# Reshaping a nanobody against dihydroneopterin triphosphate 2'-epimerase

The target was dihydroneopterin triphosphate 2'-epimerase, an enzyme from Gammaproteobacteria. The site comprised a helix, neighboring strands and loops, and the end of the chain. No binding was measured; every structure and outcome here was computed.

Target sequence: MHTAIINITNLRLRTFIGFNQEEREKKQDVVINIEIHYPADAECLFHDEVGHALNYKTITKAVIAKVEEGHFLLLEKLVADILTECHQHPDVSYAKVKVDKPHALRFADSVSLTLEWRKPM

Starting nanobody: EVQLLESGGGEVQPGGSLRLSCAASGFTSGLYVSSWYRQAPGKQREWVSEIFLDGSTNYAESVKGRFTISRDNAKNTLYLQMSSLRAEDTAVYYCAKSKISASSDNEVHWGQGTLVTVKP

Residues are numbered sequentially along each chain, without an antibody scheme. Initially, binder Val33, Phe52, Ser98 and Ile100, drawn from all three complementarity-determining regions (CDRs), surrounded target Trp117. Binder Tyr37, Val108 and Trp110 lay against target Pro120. This nanobody was the first working design.

## Step 1: Arginine in place of Asn58

Benchmarked against the working design, the variant with arginine in place of Asn58 ranked far lower for predicted binding. In CDR2, asparagine had hydrogen-bonded to the backbone of target His87 and Gln88. Arginine was perhaps too long to do likewise, although the variant could not be placed reliably. It was discarded.

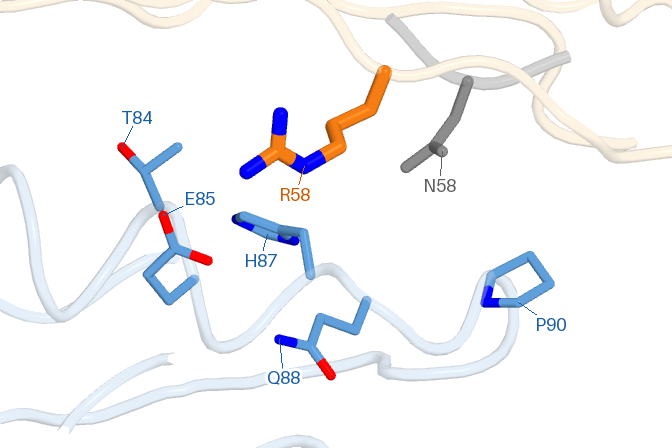
Arginine (new, orange) in place of Asn58 (old, gray), with target residues including His87 and Gln88 in blue. Here and below, any dashes link polar atoms that lie close in one sampled model; only those that persist from model to model count as bonds in the text.

## Step 2: Asparagine in place of Asp54, threonine in place of Ser98

For asparagine in place of Asp54 and threonine in place of Ser98, the prediction came out worse than for the working design. Asp54 in CDR2 had only grazed target Thr84, whereas Ser98 in CDR3 had hydrogen-bonded to target Trp117. No dependable complex emerged to show which substitution mattered, and the pair was dropped.

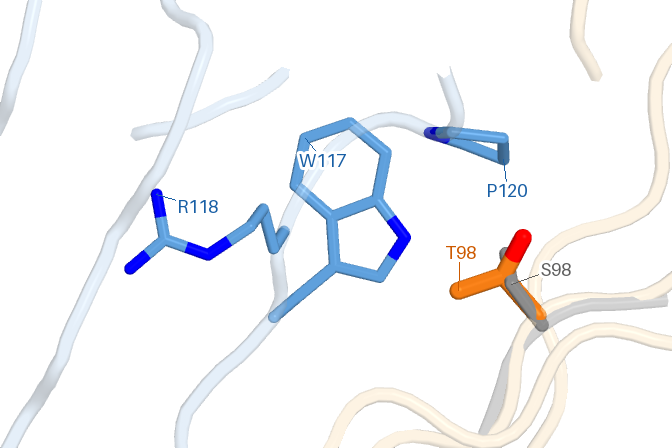
Threonine in place of Ser98, with target Trp117, Arg118 and Pro120.

## Step 3: Tyrosines in place of Val33 and Ser103, histidine in place of Ser101

Carrying tyrosines in place of Val33 and Ser103 and histidine in place of Ser101, the binder was predicted to bind far worse than the working design. Val33 in CDR1 had rested on target Trp117. In CDR3, Ser101 had paired backbones with target Glu116, which Ser103 brushed. Three added rings may have crowded this surface, but their placement was uncertain. None was kept.

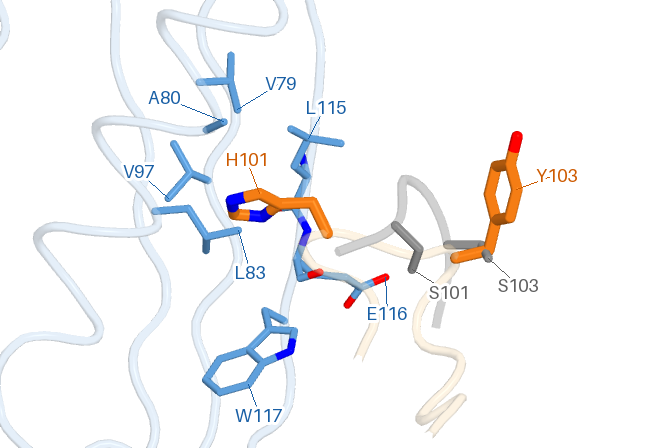
Histidine in place of Ser101 and tyrosine in place of Ser103, overlaid on the earlier pose near target Leu115, Glu116 and Trp117.

## Step 4: Asparagine in place of Asp54, aspartate in place of Ser104

With asparagine in place of Asp54 and aspartate in place of Ser104, computed affinity went up. The neutral Asn54 hydrogen-bonded to target Asp81, which an aspartate would tend to repel. In CDR3, Asp104 retained serine's backbone hydrogen bond to target Glu116, despite their like charges, and added packing against target Tyr94 and a salt bridge to target Arg118. Either substitution could have helped, and both entered the working design.

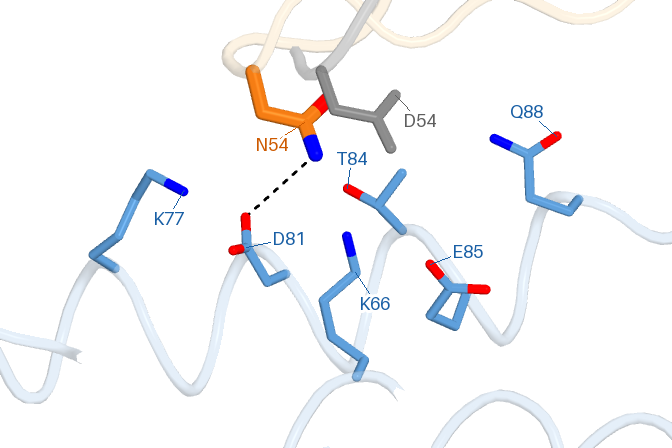
Asparagine in place of Asp54, with target Asp81 and Thr84.

## Step 5: Proline in place of Val108

According to the model, proline in place of Val108 likely diminished binding greatly. This CDR3 position still met target Pro120. Elsewhere, binder Ser98 lost its packing against target Trp117, while new contacts included a hydrogen bond from binder Glu50 to target His87. Proline's rigidity may have suited the loop poorly as it then stood. Valine stayed.

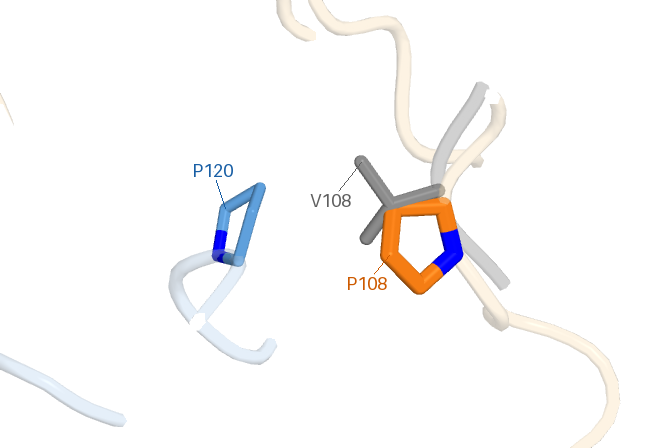
Proline in place of Val108, beside target Pro120.

## Step 6: Tyrosine in place of Phe52

Compared with the working design, tyrosine in place of Phe52 ranked far lower for predicted binding. The CDR2 phenyl ring had nestled among target Thr84, His87 and Trp117. The variant gave no trustworthy arrangement, possibly because an added hydroxyl found neither room nor a partner there. Phenylalanine was retained.

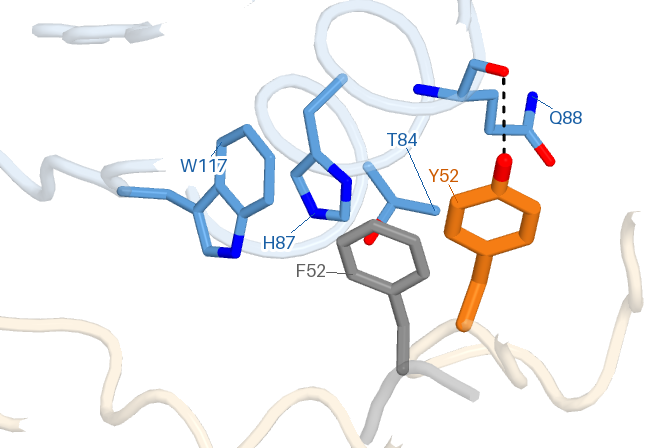
Tyrosine in place of Phe52, with target Thr84, His87 and Trp117.

## Step 7: Asparagine in place of Val33, glutamine in place of Asn54

For asparagine in place of Val33 and glutamine in place of Asn54, the computed result was far worse than the working design's. One substitution made a neighbor of target Trp117 polar; the other lengthened the side chain that had reached target Asp81. Either might have been costly, but the binder's position was unresolved. Both were rejected.

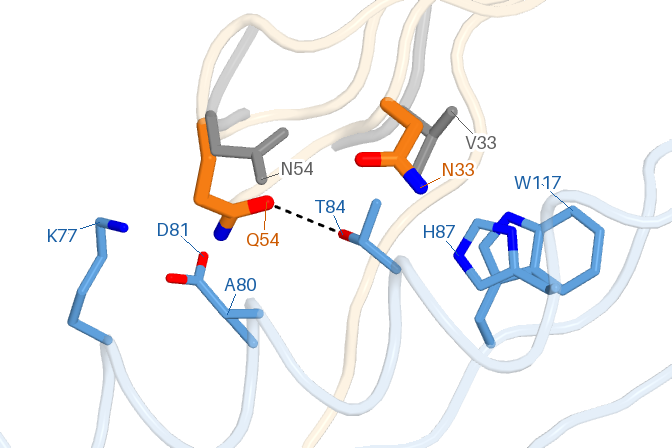
Glutamine in place of Asn54 and asparagine in place of Val33, with target Asp81 and Trp117.

## Step 8: Aspartate in place of Asn54, arginine in place of Ser103

Carrying aspartate in place of Asn54 and arginine in place of Ser103, the binder was expected to bind worse than the working design. Position 54 lost its hydrogen bond to target Asp81, while position 103 kept a backbone hydrogen bond to target Glu116. This suggested, without proving, that the aspartate was responsible. Neither was adopted.

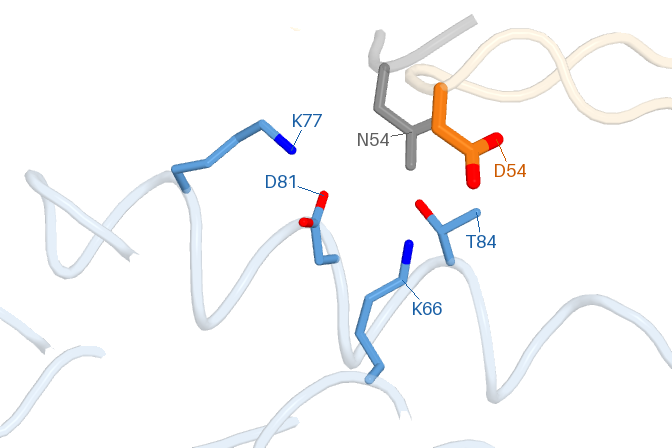
Aspartate in place of Asn54, with target Lys66, Asp81 and Thr84.

## Step 9: Tyrosines in place of Val33 and Val108, arginine in place of Glu50

With tyrosines in place of Val33 and Val108 and arginine in place of Glu50, predicted affinity fell sharply. The valines had touched target Trp117 and Pro120, respectively, and Glu50 in CDR2 had lain near target Lys119. Added bulk or repulsion from that lysine could explain the fall, though no reliable structure was obtained. The working design stood.

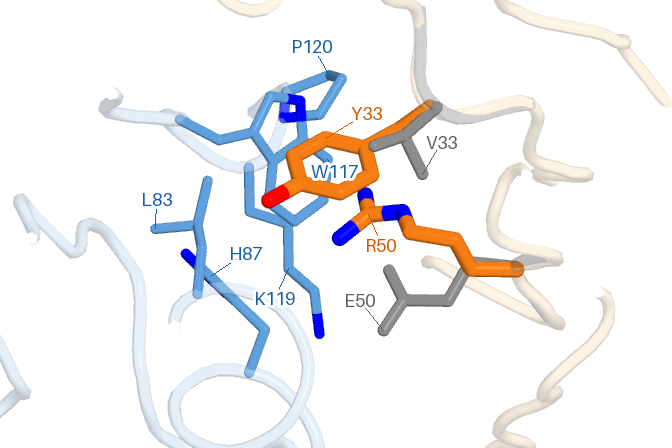
Arginine in place of Glu50 and tyrosine in place of Val33, overlaid on the earlier pose near target Trp117 and Lys119.

## Step 10: Histidine in place of Phe52

By the model's account, histidine in place of Phe52 likely diminished binding. Histidine stayed against the target helix and hydrogen-bonded to its His87, but both this residue and binder Ser98 lost their packing against target Trp117. The polar bond apparently did not repay that loss, and phenylalanine remained.

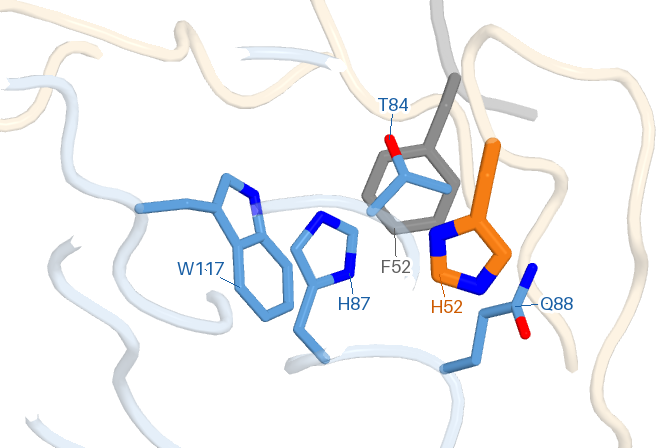
Histidine in place of Phe52, with target His87, Gln88 and Trp117.

## Step 11: Leucine in place of Lys99

Set against the working design, leucine in place of Lys99 ranked higher for predicted binding. Both residues at this CDR3 position merely skimmed target Glu116 and Trp117, so the contacts did not explain the gain. Leucine was carried forward.

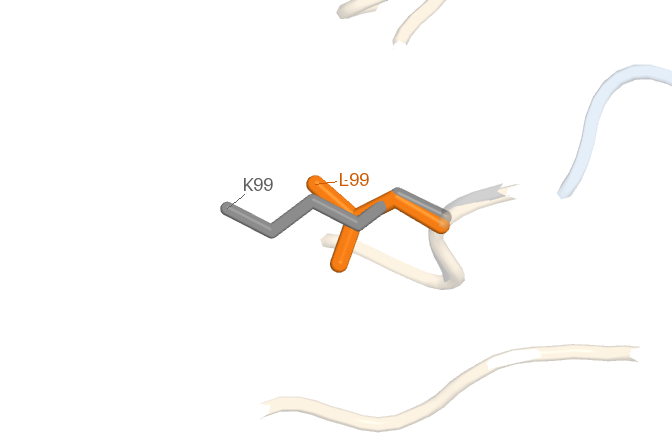
Leucine in place of Lys99, with no target residue close enough to draw.

## Step 12: Prolines in place of Leu53 and Val108, threonine in place of Ser98

For prolines in place of Leu53 and Val108 and threonine in place of Ser98, the prediction came out better than for the working design. Position 53 in CDR2 gave up a faint contact with target Ala80. Thr98 still leaned on target Trp117 but lacked serine's hydrogen bond and its contact with target Pro120, which Pro108 continued to meet.

These contacts offered no clear explanation. Thr98 and Pro108 had both appeared in poorer variants, so their effects may have depended on the surrounding sequence. All three substitutions joined the working design.

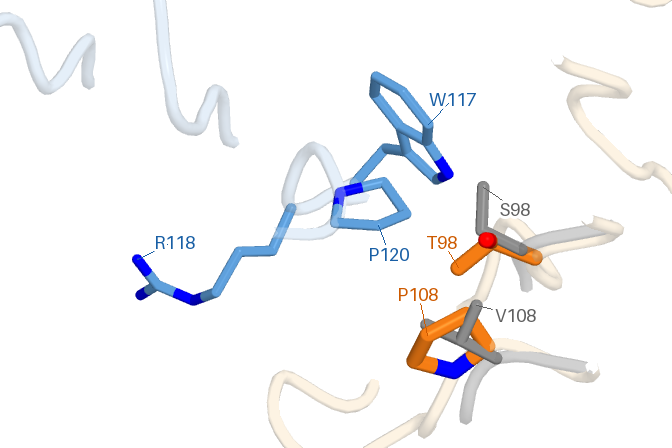
Threonine in place of Ser98 and proline in place of Val108, with target Trp117 and Pro120.

## Step 13: Threonines in place of Phe52 and Ile100

Carrying threonines in place of Phe52 and Ile100, the binder was predicted to bind far worse than the working design. Ile100 in CDR3 had covered target Leu83, Leu115 and Trp117, sharing the last with binder Phe52. Small, polar threonines probably could not replace this hydrophobic surface, although the model settled on no firm placement. Both were discarded.

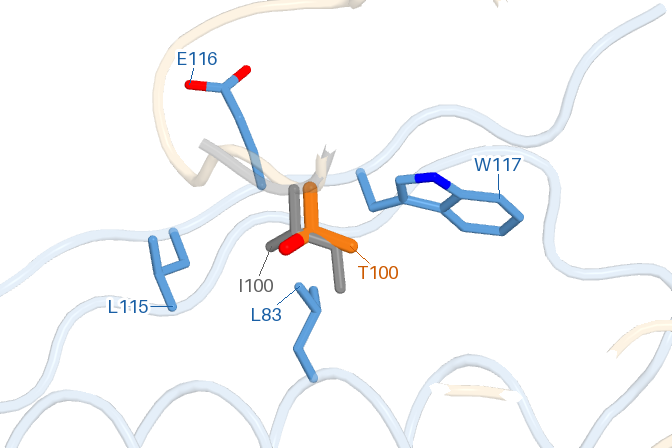
Threonine in place of Ile100, overlaid on the earlier pose near target Leu83, Leu115 and Trp117.

## Step 14: Lysine in place of Leu99

With lysine in place of Leu99, computed affinity held steady. Either residue scarcely reached target Trp117, and binder Asn58 regained a hydrogen bond to the backbone of target Gln88. Leucine's earlier advantage was not evident in this background, but it was left in place.

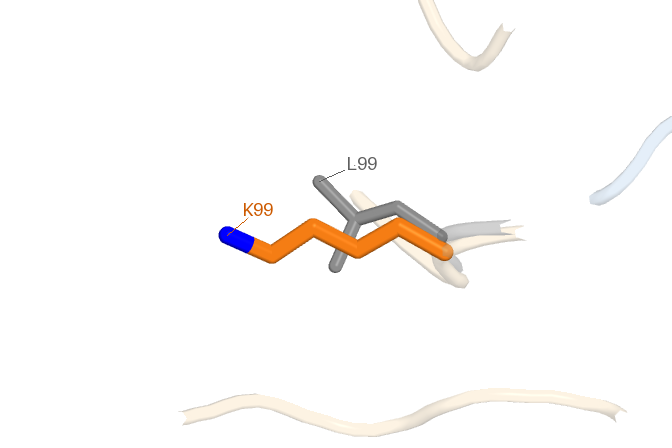
Lysine in place of Leu99, with no target residue near enough to show.

## Step 15: Serine in place of Asp104

According to the model, serine in place of Asp104 likely had little effect on binding. The salt bridge to target Arg118 and the backbone hydrogen bond to target Glu116 disappeared, but so did the like charge beside that glutamate. The losses and the relief may have canceled. Aspartate stayed.

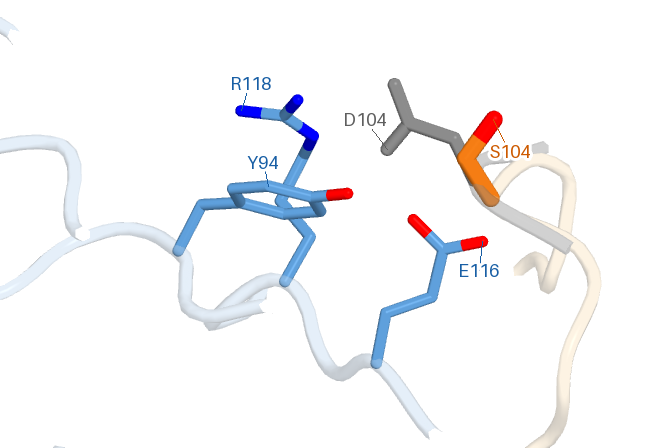
Serine in place of Asp104, with target Tyr94, Glu116 and Arg118.

## Step 16: Alanine in place of Ser56

Benchmarked against the working design, alanine in place of Ser56 ranked about equally for predicted binding. Both residues at this CDR2 position made only glancing contact with target Thr84 and Gln88, suggesting that the hydroxyl contributed little. Serine was kept.

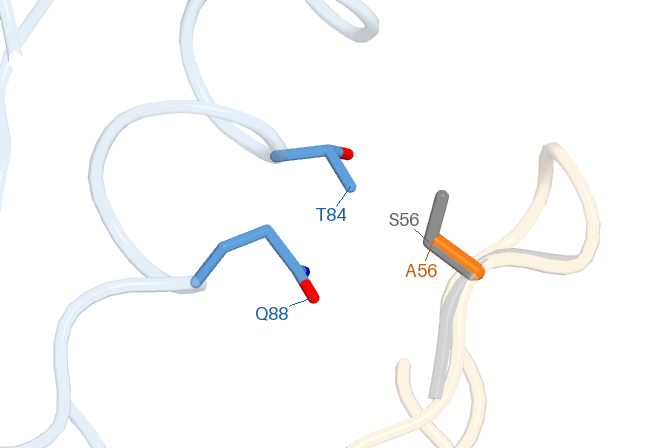
Alanine in place of Ser56, with target Thr84 and Gln88.

## The resulting design

The best design came from step 12 and ranked far above the start for predicted binding. Its new residues were Pro53, Asn54, Thr98, Leu99, Asp104 and Pro108.

Final sequence: EVQLLESGGGEVQPGGSLRLSCAASGFTSGLYVSSWYRQAPGKQREWVSEIFPNGSTNYAESVKGRFTISRDNAKNTLYLQMSSLRAEDTAVYYCAKTLISASDDNEPHWGQGTLVTVKP

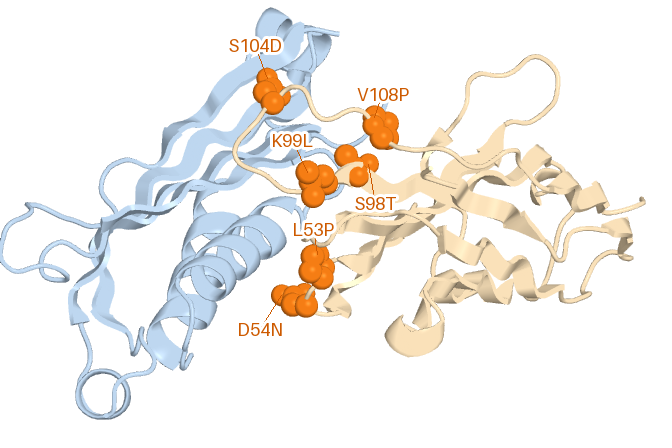
The final complex, with the target pale blue, the binder pale orange and the substituted side chains as orange spheres.

## What the target wanted from a binder

The predictions favored a hydrophobic rim around target Trp117, built from binder Val33, Phe52 and Ile100. The evidence was clearest at position 52, where phenylalanine outranked both tyrosine and histidine. Binder Tyr37, Pro108 and Trp110 formed a second patch around target Pro120.

Around these patches, the favored design used short amides: binder Asn54 for target Asp81, and binder Asn58 for the backbone of target His87. Binder Glu50 formed a salt bridge with target Lys119, and binder Ser101 paired backbones with target Glu116. Binder positions 56, 99 and 104 each tolerated an alternative in the final background.

The predictions argued against arginine at binder position 58 and polar rings at 52. Less certainly, because these substitutions came in groups, they disfavored bulky or polar residues at 33, positive charge at 50, an acid or longer amide at 54, and a small polar residue at 100.